Researcher: The target is a pentatricopeptide repeat-containing protein from the IRL clade.
Target sequence: MSFLRYVVSVSISNSTSCSHSLQHFNDDVVDVVSLFNRMLRNKPTPPAIEFGKILGSLVKDKLYSIVVSLSHQMELTRVTPDFVTYNTLMNSLCHLGHITFSFSILEKILKRGYRPNAITLTTIIKGLCLKGHLHQALQFHDNVLAHRY
Starting binder: DEEAEKLMDLFVEYFGVDDISDEDREELKETLKDLKKNNPSIFNKLLSSNKEEFREILRKFIKLQ

Modelled complex:
């Protein structure tokens, strides 16, 4: 618990920059990404809540693309995301303008019986605002949803 | 405005969201005003819909298939 809190605290204090370029990220962000990927390889795999805490901190720093990338690594290593991770991923995809993907994450949240909260509502409403921009992402989602279910 | 508040109450009821803080209510209201500005067709459809229509509209948009 406290180790992850220290990592988050150090990352927050060192990465208050508004830059989202990977070339502009400091060593603390690189260290957090390395830690996350190392945790994915650990046997036994750490509890899902530890991954969610790291991703939540990255969202607070507006590092949305990193959140999406690390969440994708979780799927590749077959580490099942918890509700906090799904909600964080949904929010990050929404901010990146990937609304169709964000809605597919919402569907996973509802199928697993997790209860929607205020962030869930905000994400849905923002997705409706952007509806006219959604039509071209459907083939990736169809393949993923049809294959997994 | 009054329409945004009414529509917020419909979303809260449909999804069964408990205990929305005053700060969250203000953010939701602003997001709904943005919806009215950016997609007035869906805003008005949802506002005038009954419970079954509300569900169907949202289900269609969430899937976007």
């Amino acid at each position: 618990m406290s180790f992850l809190r220290y990592v988050v605290s150090v990352s927050i204090s060192n990465s208050t920059s508004c830059s989202h370029s990977l070339q502009h990220f400091n060593d603390d962000v690189v260290d957090v990404v390395s830690l996350f990927n190392r945790m994915l390889r650990n046997k036994p795999t750490p509890p899902a809540i530890e991954f969610g805490k790291i991703l939540g901190s990255l969202v607070k720093d507006k590092l949305y693309s990193i959140v999406v990338s690390l969440s994708h690594q979780m799927e590749l290593t077959r580490v099942t995301p918890d509700f906090v991770t799904y909600n964080t991923l949904m929010n990050s995809l929404c901010h990146l303008g990937h609304i169709t993907f964000s809605f597919s994450i919402l569907e996973k949240i509802l199928k697993r019986g997790y209860r929607p909260n205020a962030i869930t509502l905000t994400t849905i409403i923002k997705g409706l605002c952007l509806k006219g921009h959604l039509h071209q992402a459907l083939q990736f989602h169809d393949n993923v949803l049809a294959h997994r279910y | 405005d009054e329409e945004a508040e009414k529509l917020m109450d419909l979303f809260v009821e449909y999804f069964g969201v408990d205990d929305i803080s005053d700060e969250d209510r203000e953010e939701l209201k602003e997001t709904l005003k943005d919806l009215k500005k950016n997609n007035p067709s869906i805003f008005n459809k949802l506002l005038s819909s009954n419970k079954e229509e509300f569900r169907e509209i949202l289900r269609k948009f969430i899937k976007l298939q």

Modeller: Structures and binding effects alike are model predictions here, so experiments could show something different.

Researcher: The first candidate puts L28T and L46M into the starting design, which is the first incumbent. L28, on the binder's helix 2, lies against L121 and T122 of the target. L46, on helix 3, only grazes the target's L128. What happens?

Modeller: There is a large predicted loss, and the incumbent stays. The model no longer settles on a placement for the binder, so neither new residue has contacts worth reading. Threonine is smaller and more polar than leucine, which probably weakens the greasy contact at 28, but L46M comes along with it and the two can't be separated.

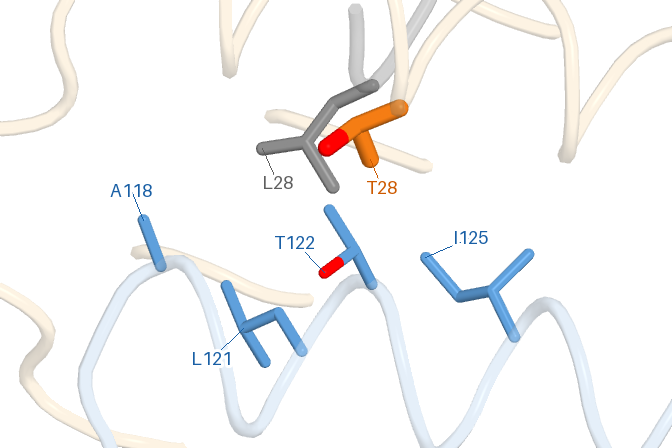
L28T in close-up, with the old side chain gray, the new one orange and the target's A118, L121, T122 and I125 blue. Each close-up shows one of several predicted models, with close polar atoms joined by dashes; some don't hold up in repeat predictions, and the text doesn't count them.

Researcher: Next is D18E with L32M. D18, in the loop after helix 1, forms a salt bridge with the target's R115. L32, on helix 2, rests against the target's I125.

Modeller: This one is expected to be a weaker binder, by a plain margin, so the incumbent is kept. Yet E18 still pairs with R115, and M32 still meets I125. The whole binder shifts on the target, but the listed contacts don't say why that costs anything.

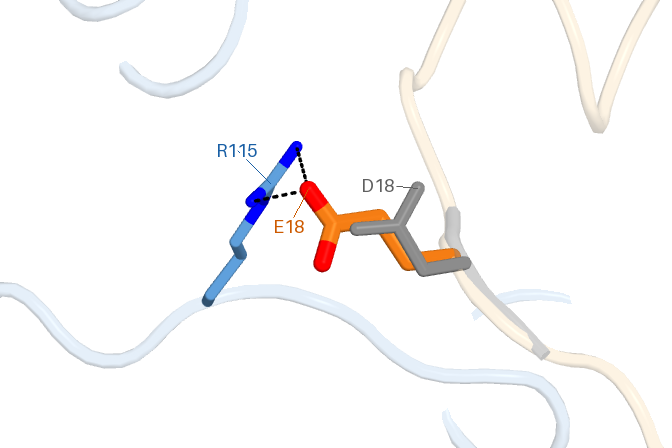
D18E beside the target's R115, with the old binder laid onto the new pose.

Researcher: What about L10K and Q65N? L10 is on helix 1 and Q65 is at the chain's end, and neither has a steady contact with the target.

Modeller: The predicted effect is close to nil, and the incumbent remains in place. K10 and N65 find no steady target contact either. With nothing touched before or after, a flat result is unsurprising.

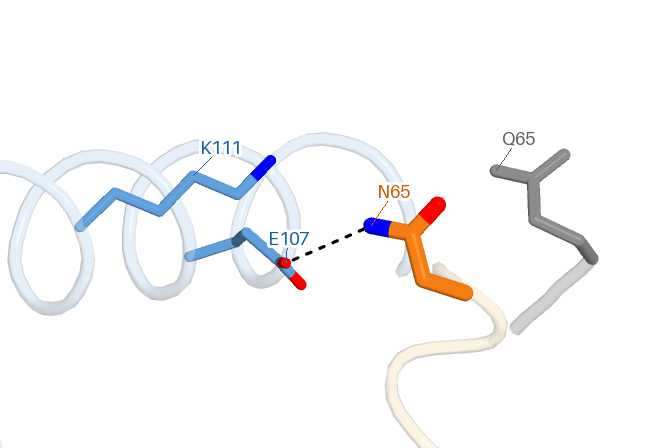
Q65N near the target's E107 and K111, with the old binder laid onto the new pose.

Researcher: The next candidate pairs I42F, on helix 3, with K63R, on helix 4. Neither I42 nor K63 has a steady contact with the target.

Modeller: The predicted effect is positive, a clear step, and this candidate becomes the incumbent. F42 now reaches the target's L128, while R63 still has no steady contact. The binder also shifts: M8 gains the target's I125, F11 gains L128 and D19 gains N117, while F15 and L28 let go of L121 and D24 lets go of A118. The larger aromatic ring at 42 is a likely contributor, though K63R can't be ruled out.

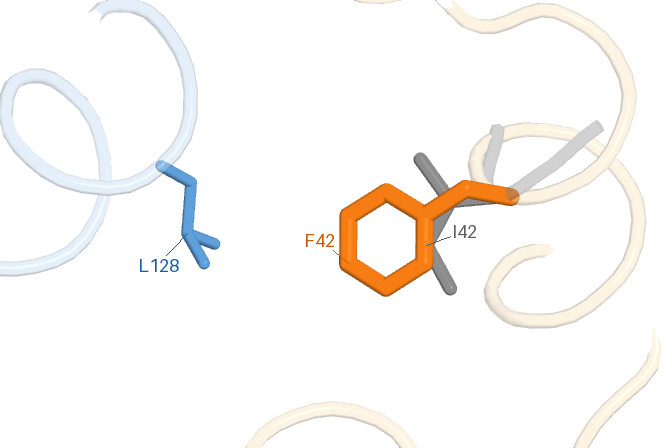
I42F beside the target's L128, with the old binder laid onto the new pose.

Researcher: On that new incumbent, try F15L with D19N. F15, on helix 1, sits against the target's P116 and I124. D19, in the following loop, touches N117 and A118 and hydrogen-bonds through its side chain to the backbone of A118.

Modeller: A large predicted loss, so the incumbent stands. L15 makes only faint contact with P116, L121 and I124, and N19 has no steady contact at all. Leucine lacks phenylalanine's flat ring, and asparagine lacks aspartate's charge. Either change could matter, and the pair doesn't show which does.

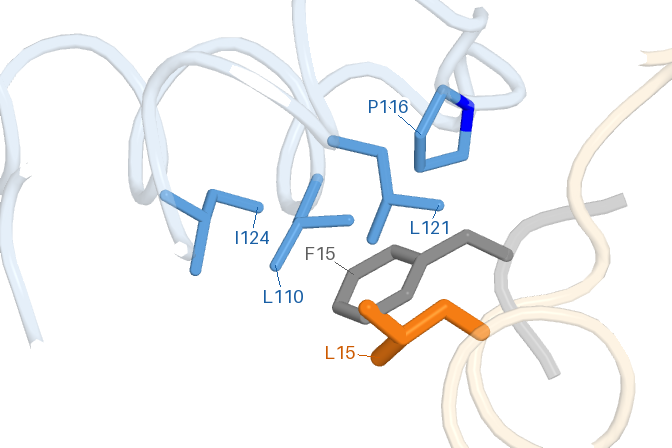
F15L against the target's L110, P116, L121 and I124.

Researcher: Then F11S with E27S. F11, on helix 1, is in contact with the target's L121, I125 and L128. E27, on helix 2, forms a salt bridge with the target's K126.

Modeller: It is expected to be a far weaker binder, and the incumbent is unchanged. The model finds no dependable placement. Serine is small and polar where F11 meets three greasy side chains, and it can't replace E27's charge opposite K126. Both losses are plausible causes.

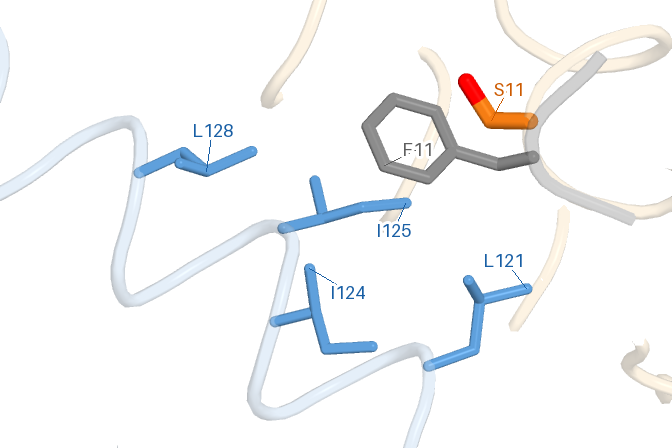
F11S near the target's L121, I124, I125 and L128, with the variant laid onto the earlier pose.

Researcher: Suppose position 11 stays aromatic: F11W, together with I62L. I62, on helix 4, touches the target's F103, L128 and K131, and its backbone hydrogen-bonds to K131.

Modeller: Again the predicted effect is strongly negative, and the incumbent is retained. The binder's placement is uncertain, so the new contacts can't be trusted. Tryptophan is greasy but bulkier than phenylalanine, so it may be too large for this spot. I62L only reshapes a greasy side chain, but its share of the loss is unknown.

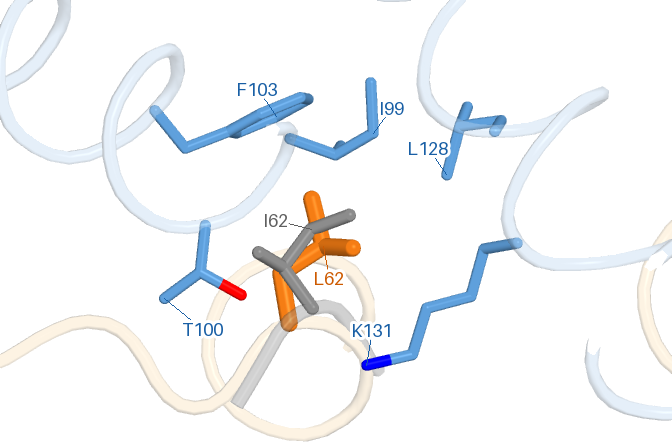
I62L among the target's I99, T100, F103, L128 and K131.

Researcher: Now D19L with L35V. D19 has the contacts with N117 and A118 described earlier, including the bond to A118's backbone. L35, on helix 2, rests on the target's L128.

Modeller: The model predicts a steep loss, and the incumbent holds. L19 keeps only a light touch on A118 and can't make the side-chain hydrogen bond. V35 still meets L128 and adds C129. That makes the lost polar contact at 19 the more visible damage, although the two mutations aren't tested apart.

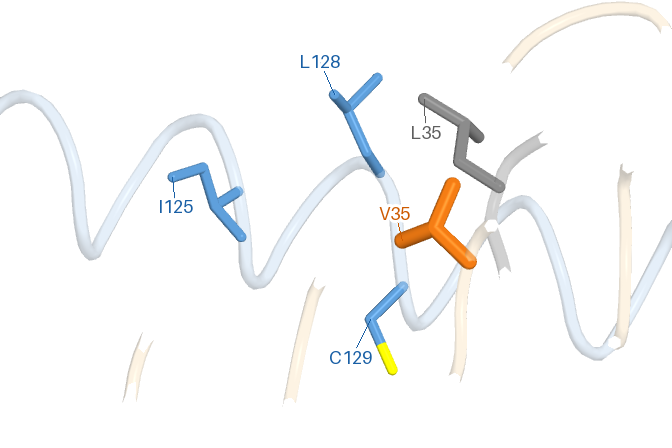
L35V beside the target's I125, L128 and C129.

Researcher: A single mutation next: D34Y. D34, on helix 2, touches the target's C129 and hydrogen-bonds to H133.

Modeller: The candidate is expected to bind much more weakly, and the incumbent stays. Y34 keeps C129 but loses the bond to H133. Further off, D19 loses N117 and its bond to A118's backbone, and F11 loses L128. Since D34Y is alone, the loss belongs to it. A bulky, neutral ring probably can't stand in for a compact, charged side chain here.

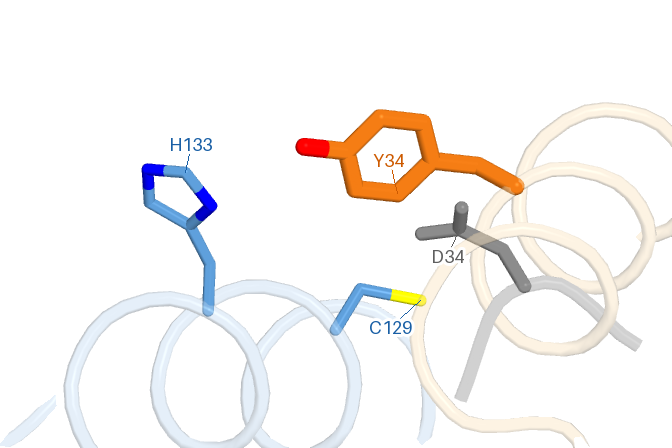
D34Y beside the target's C129 and H133.

Researcher: Another single mutation: L64S. L64 lies in the loop after helix 4, and its backbone hydrogen-bonds to the target's K131.

Modeller: Here there is a clear predicted gain, and L64S is carried forward in a new incumbent. S64 keeps the backbone bond to K131, and nearby I62 now also touches the target's T100. The leucine side chain had no listed target contact, so swapping it for a small polar one gives up nothing visible. That fits the result without fully explaining it.

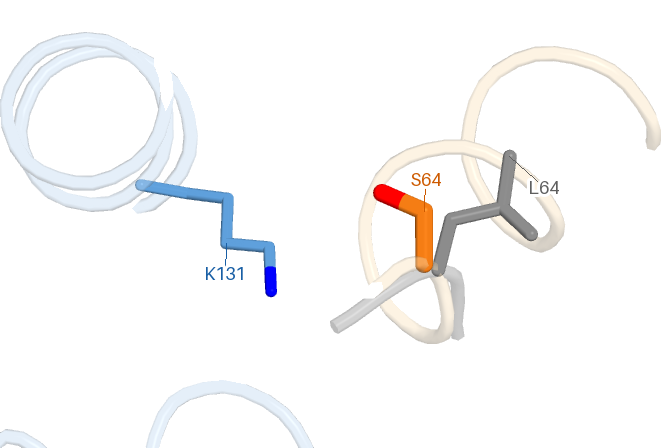
L64S beside the target's K131.

Researcher: With that incumbent, consider D19K plus L58S. D19 still touches N117 and A118 and bonds to A118's backbone. L58, on helix 4, lies against the target's L128.

Modeller: The predicted loss is large, so nothing is carried forward. K19 has just a faint contact with A118, while S58 still reaches L128. The backbone bond from G16 to the target's R115 also disappears, as do M8's contact with L121 and R55's with L110. Lysine reverses the charge at 19, a likely problem with R115 in the neighbourhood, but L58S may contribute too.

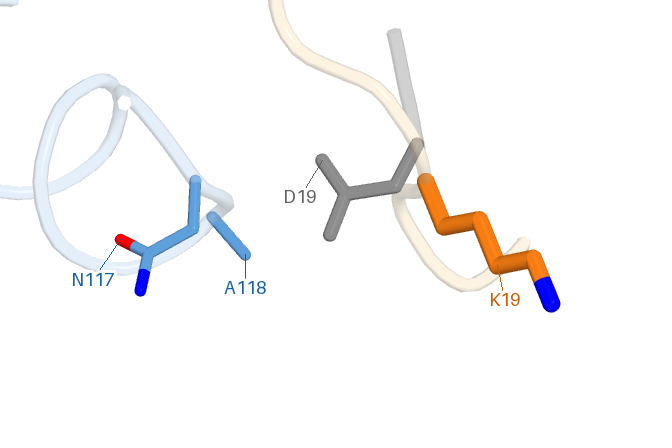
D19K beside the target's N117 and A118.

Researcher: Position 11 again, this time alone: F11H. F11 still meets L121, I125 and L128.

Modeller: It is expected to be a much weaker binder, and the incumbent is kept. The model can't place the binder dependably. Histidine has a ring, but a smaller and more polar one, which probably suits those greasy target residues poorly. With no partner mutation, the loss is down to F11H.

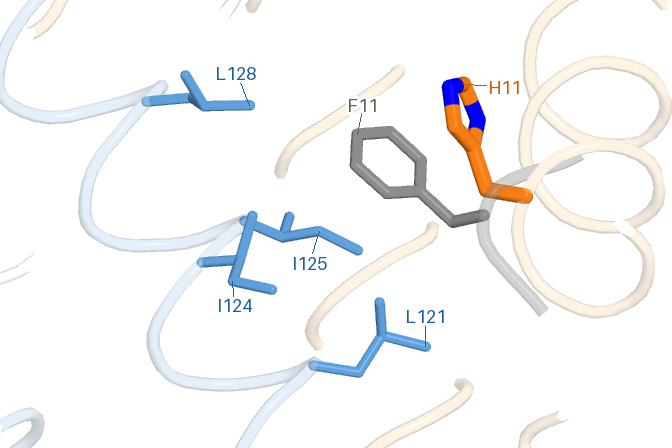
F11H near the target's L121, I124, I125 and L128, with the variant laid onto the earlier pose.

Researcher: And F11M, which is greasy but has no ring, facing the same three target residues?

Modeller: Another large drop is predicted, so phenylalanine stays in the incumbent. Once more the placement is unreliable. Methionine is hydrophobic, so greasiness alone doesn't seem to be enough. The aromatic ring itself may be needed.

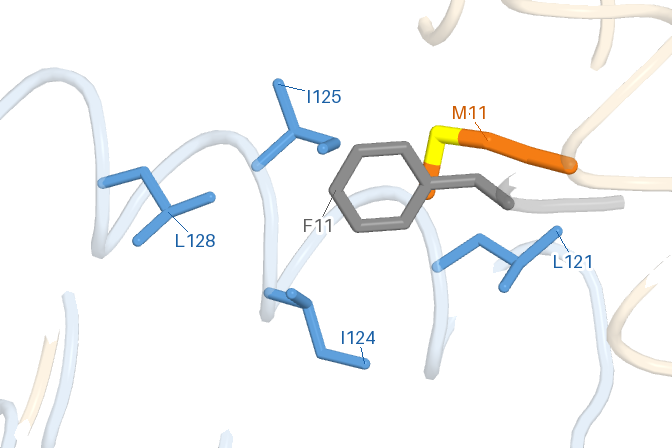
F11M near the target's L121, I124, I125 and L128.

Researcher: Next, G16D with F61Y. G16, in the loop after helix 1, uses its backbone to hydrogen-bond to the target's R115. F61, on helix 4, sits against L128 and K131.

Modeller: There is no real predicted change, and the incumbent remains. D16 keeps the backbone bond and adds a salt bridge to R115. Y61 keeps both contacts and adds a side-chain hydrogen bond to the backbone of the target's G132. Against that, M8 loses L121 and I125, and F11 loses L128. The new polar contacts may simply be offset by the greasy ones given up.

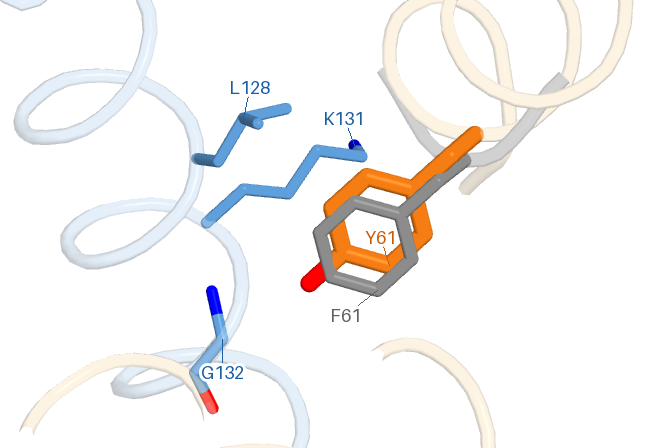
F61Y beside the target's L128, K131 and G132.

Researcher: What if position 16 becomes positive instead, with G16K, alongside F42E? G16 has its backbone bond to R115, and F42 rests on the target's L128.

Modeller: The predicted effect is sharply negative, and both mutations are dropped. K16 has no steady contact, E42 still touches L128, and the binder shifts. M8 again loses L121 and I125, and F11 loses L128. A lysine close to the target's R115 puts like charges together, a reasonable suspect, but F42E also trades a greasy ring for a charge.

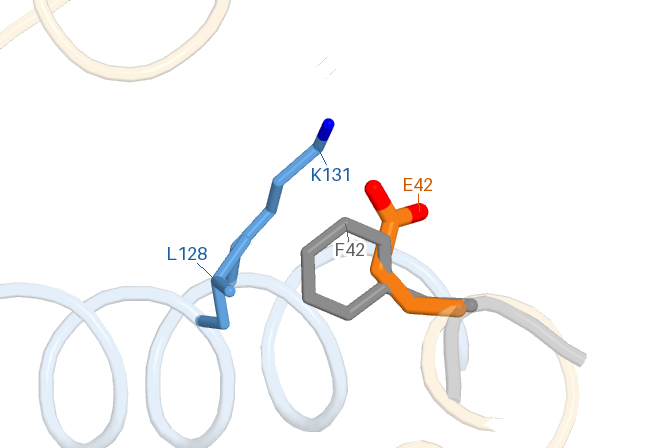
F42E beside the target's L128 and K131, with the old binder laid onto the new pose.

Researcher: Now F15W with R63Y. F15 touches P116 and I124, while R63, on helix 4, has no steady target contact.

Modeller: A much weaker binder is expected, so the incumbent stays, even though new contacts appear. W15 keeps P116 and I124 and adds L110, and Y63 touches and hydrogen-bonds to the target's E107. Meanwhile D19 loses N117 and its bond to A118's backbone, and M8 loses L121. The larger tryptophan may disturb the fit around it, but R63Y is not excluded as a cause.

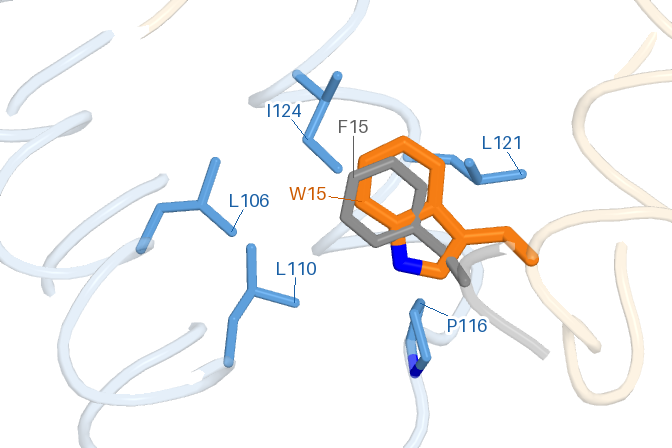
F15W among the target's L106, L110, P116, L121 and I124.

Researcher: Then F11K with R59N. F11 has its usual three partners, and R59, on helix 4, just brushes the target's E107.

Modeller: The prediction is a large loss, with no change of incumbent. The binder has no reliable placement. Lysine brings a positive charge to a greasy patch, which is probably costly. R59N also removes a charge facing E107, so the blame can't be assigned from this pair alone.

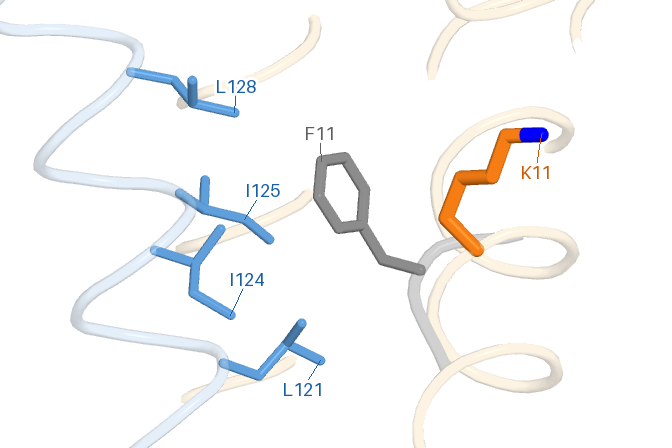
F11K near the target's L121, I124, I125 and L128, with the variant laid onto the earlier pose.

Researcher: A lone change in the loop: V17F. V17 nestles against the target's P116, N117 and L121.

Modeller: It does far worse in the predictions, and the incumbent keeps its valine. The model can't settle the binder's position. Phenylalanine is just as greasy but much larger, so the likeliest problem is room. As the only mutation, V17F accounts for the loss.

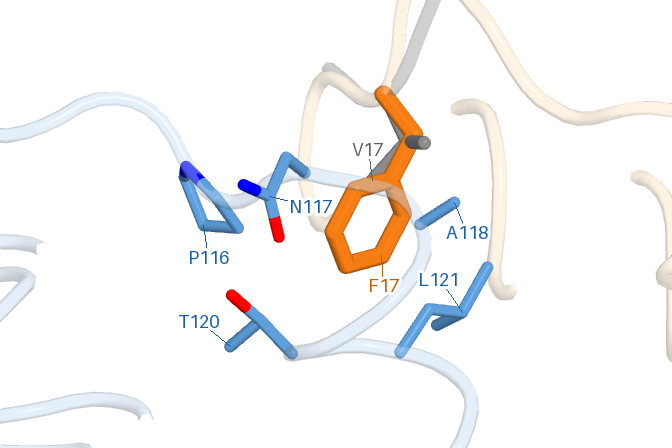
V17F near the target's P116, N117, A118, T120 and L121.

Researcher: Consider N39S with I62V. N39, in the loop after helix 2, hydrogen-bonds through its side chain to the backbone of the target's G132. I62 touches I99, T100, F103, L128 and K131, with a backbone bond to K131.

Modeller: This candidate is expected to be a stronger binder, by a clear margin, and becomes the incumbent. S39 has only a slight contact with G132. V62 keeps I99, T100 and F103, gives up its side-chain contacts with L128 and K131, and its backbone now bonds to T100 as well as K131. That extra bond may help, but the contacts don't fully explain the gain or divide it between the two mutations.

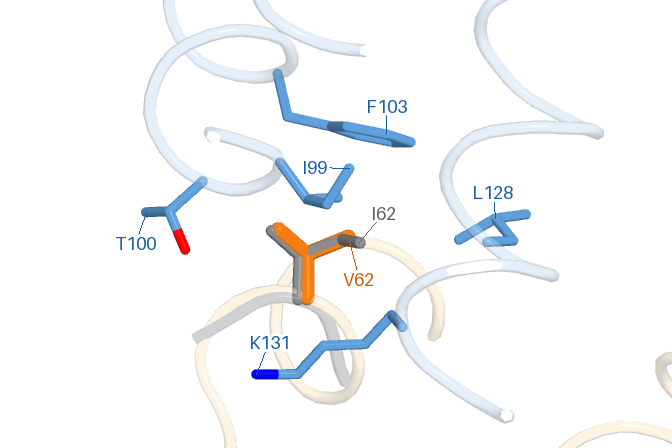
I62V among the target's I99, T100, F103, L128 and K131.

Researcher: Nothing further is tried. Which design is best overall?

Modeller: The current incumbent, which carries I42F, K63R, L64S, N39S and I62V. It is predicted to bind far better than the starting design.
Final binder: DEEAEKLMDLFVEYFGVDDISDEDREELKETLKDLKKNSPSFFNKLLSSNKEEFREILRKFVRSQ

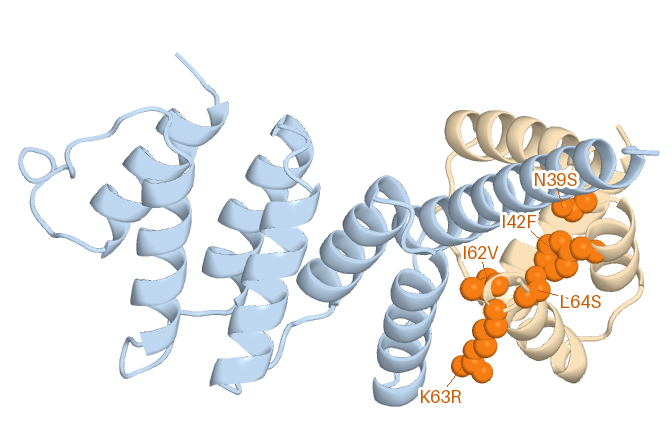
The whole final complex, with the target pale blue, the binder pale orange and the side chains that differ from the start shown as orange spheres.

Researcher: So what does this target want from a binder?

Modeller: The predictions favor a greasy face on helices 1 and 2, set against the target's L121, I125 and L128. F11 is its most demanding position: serine, tryptophan, histidine, methionine and lysine all fare far worse there, with histidine and methionine tested alone. Keep phenylalanine. It also looks best at 15, though leucine and tryptophan were each tried with a partner. At 17, keep the compact valine, because phenylalanine alone is very costly.

Researcher: And the polar positions?

Modeller: Around the target's R115 and A118, the predictions favor acidic side chains at 18 and 19. Asparagine, leucine and lysine at 19 all came with large losses, but always in pairs. Avoid lysine at 16, with the same caution; aspartate there, paired with F61Y, was neutral. D34, facing H133, is better supported, since D34Y was tested alone.

Researcher: What about the far end of the binder?

Modeller: Serine at 64 is favored on its own evidence, with the backbone bond to K131 kept. Phenylalanine at 42 and valine at 62 look helpful near L128 and T100, but each arrived with another mutation, so their individual value is still open.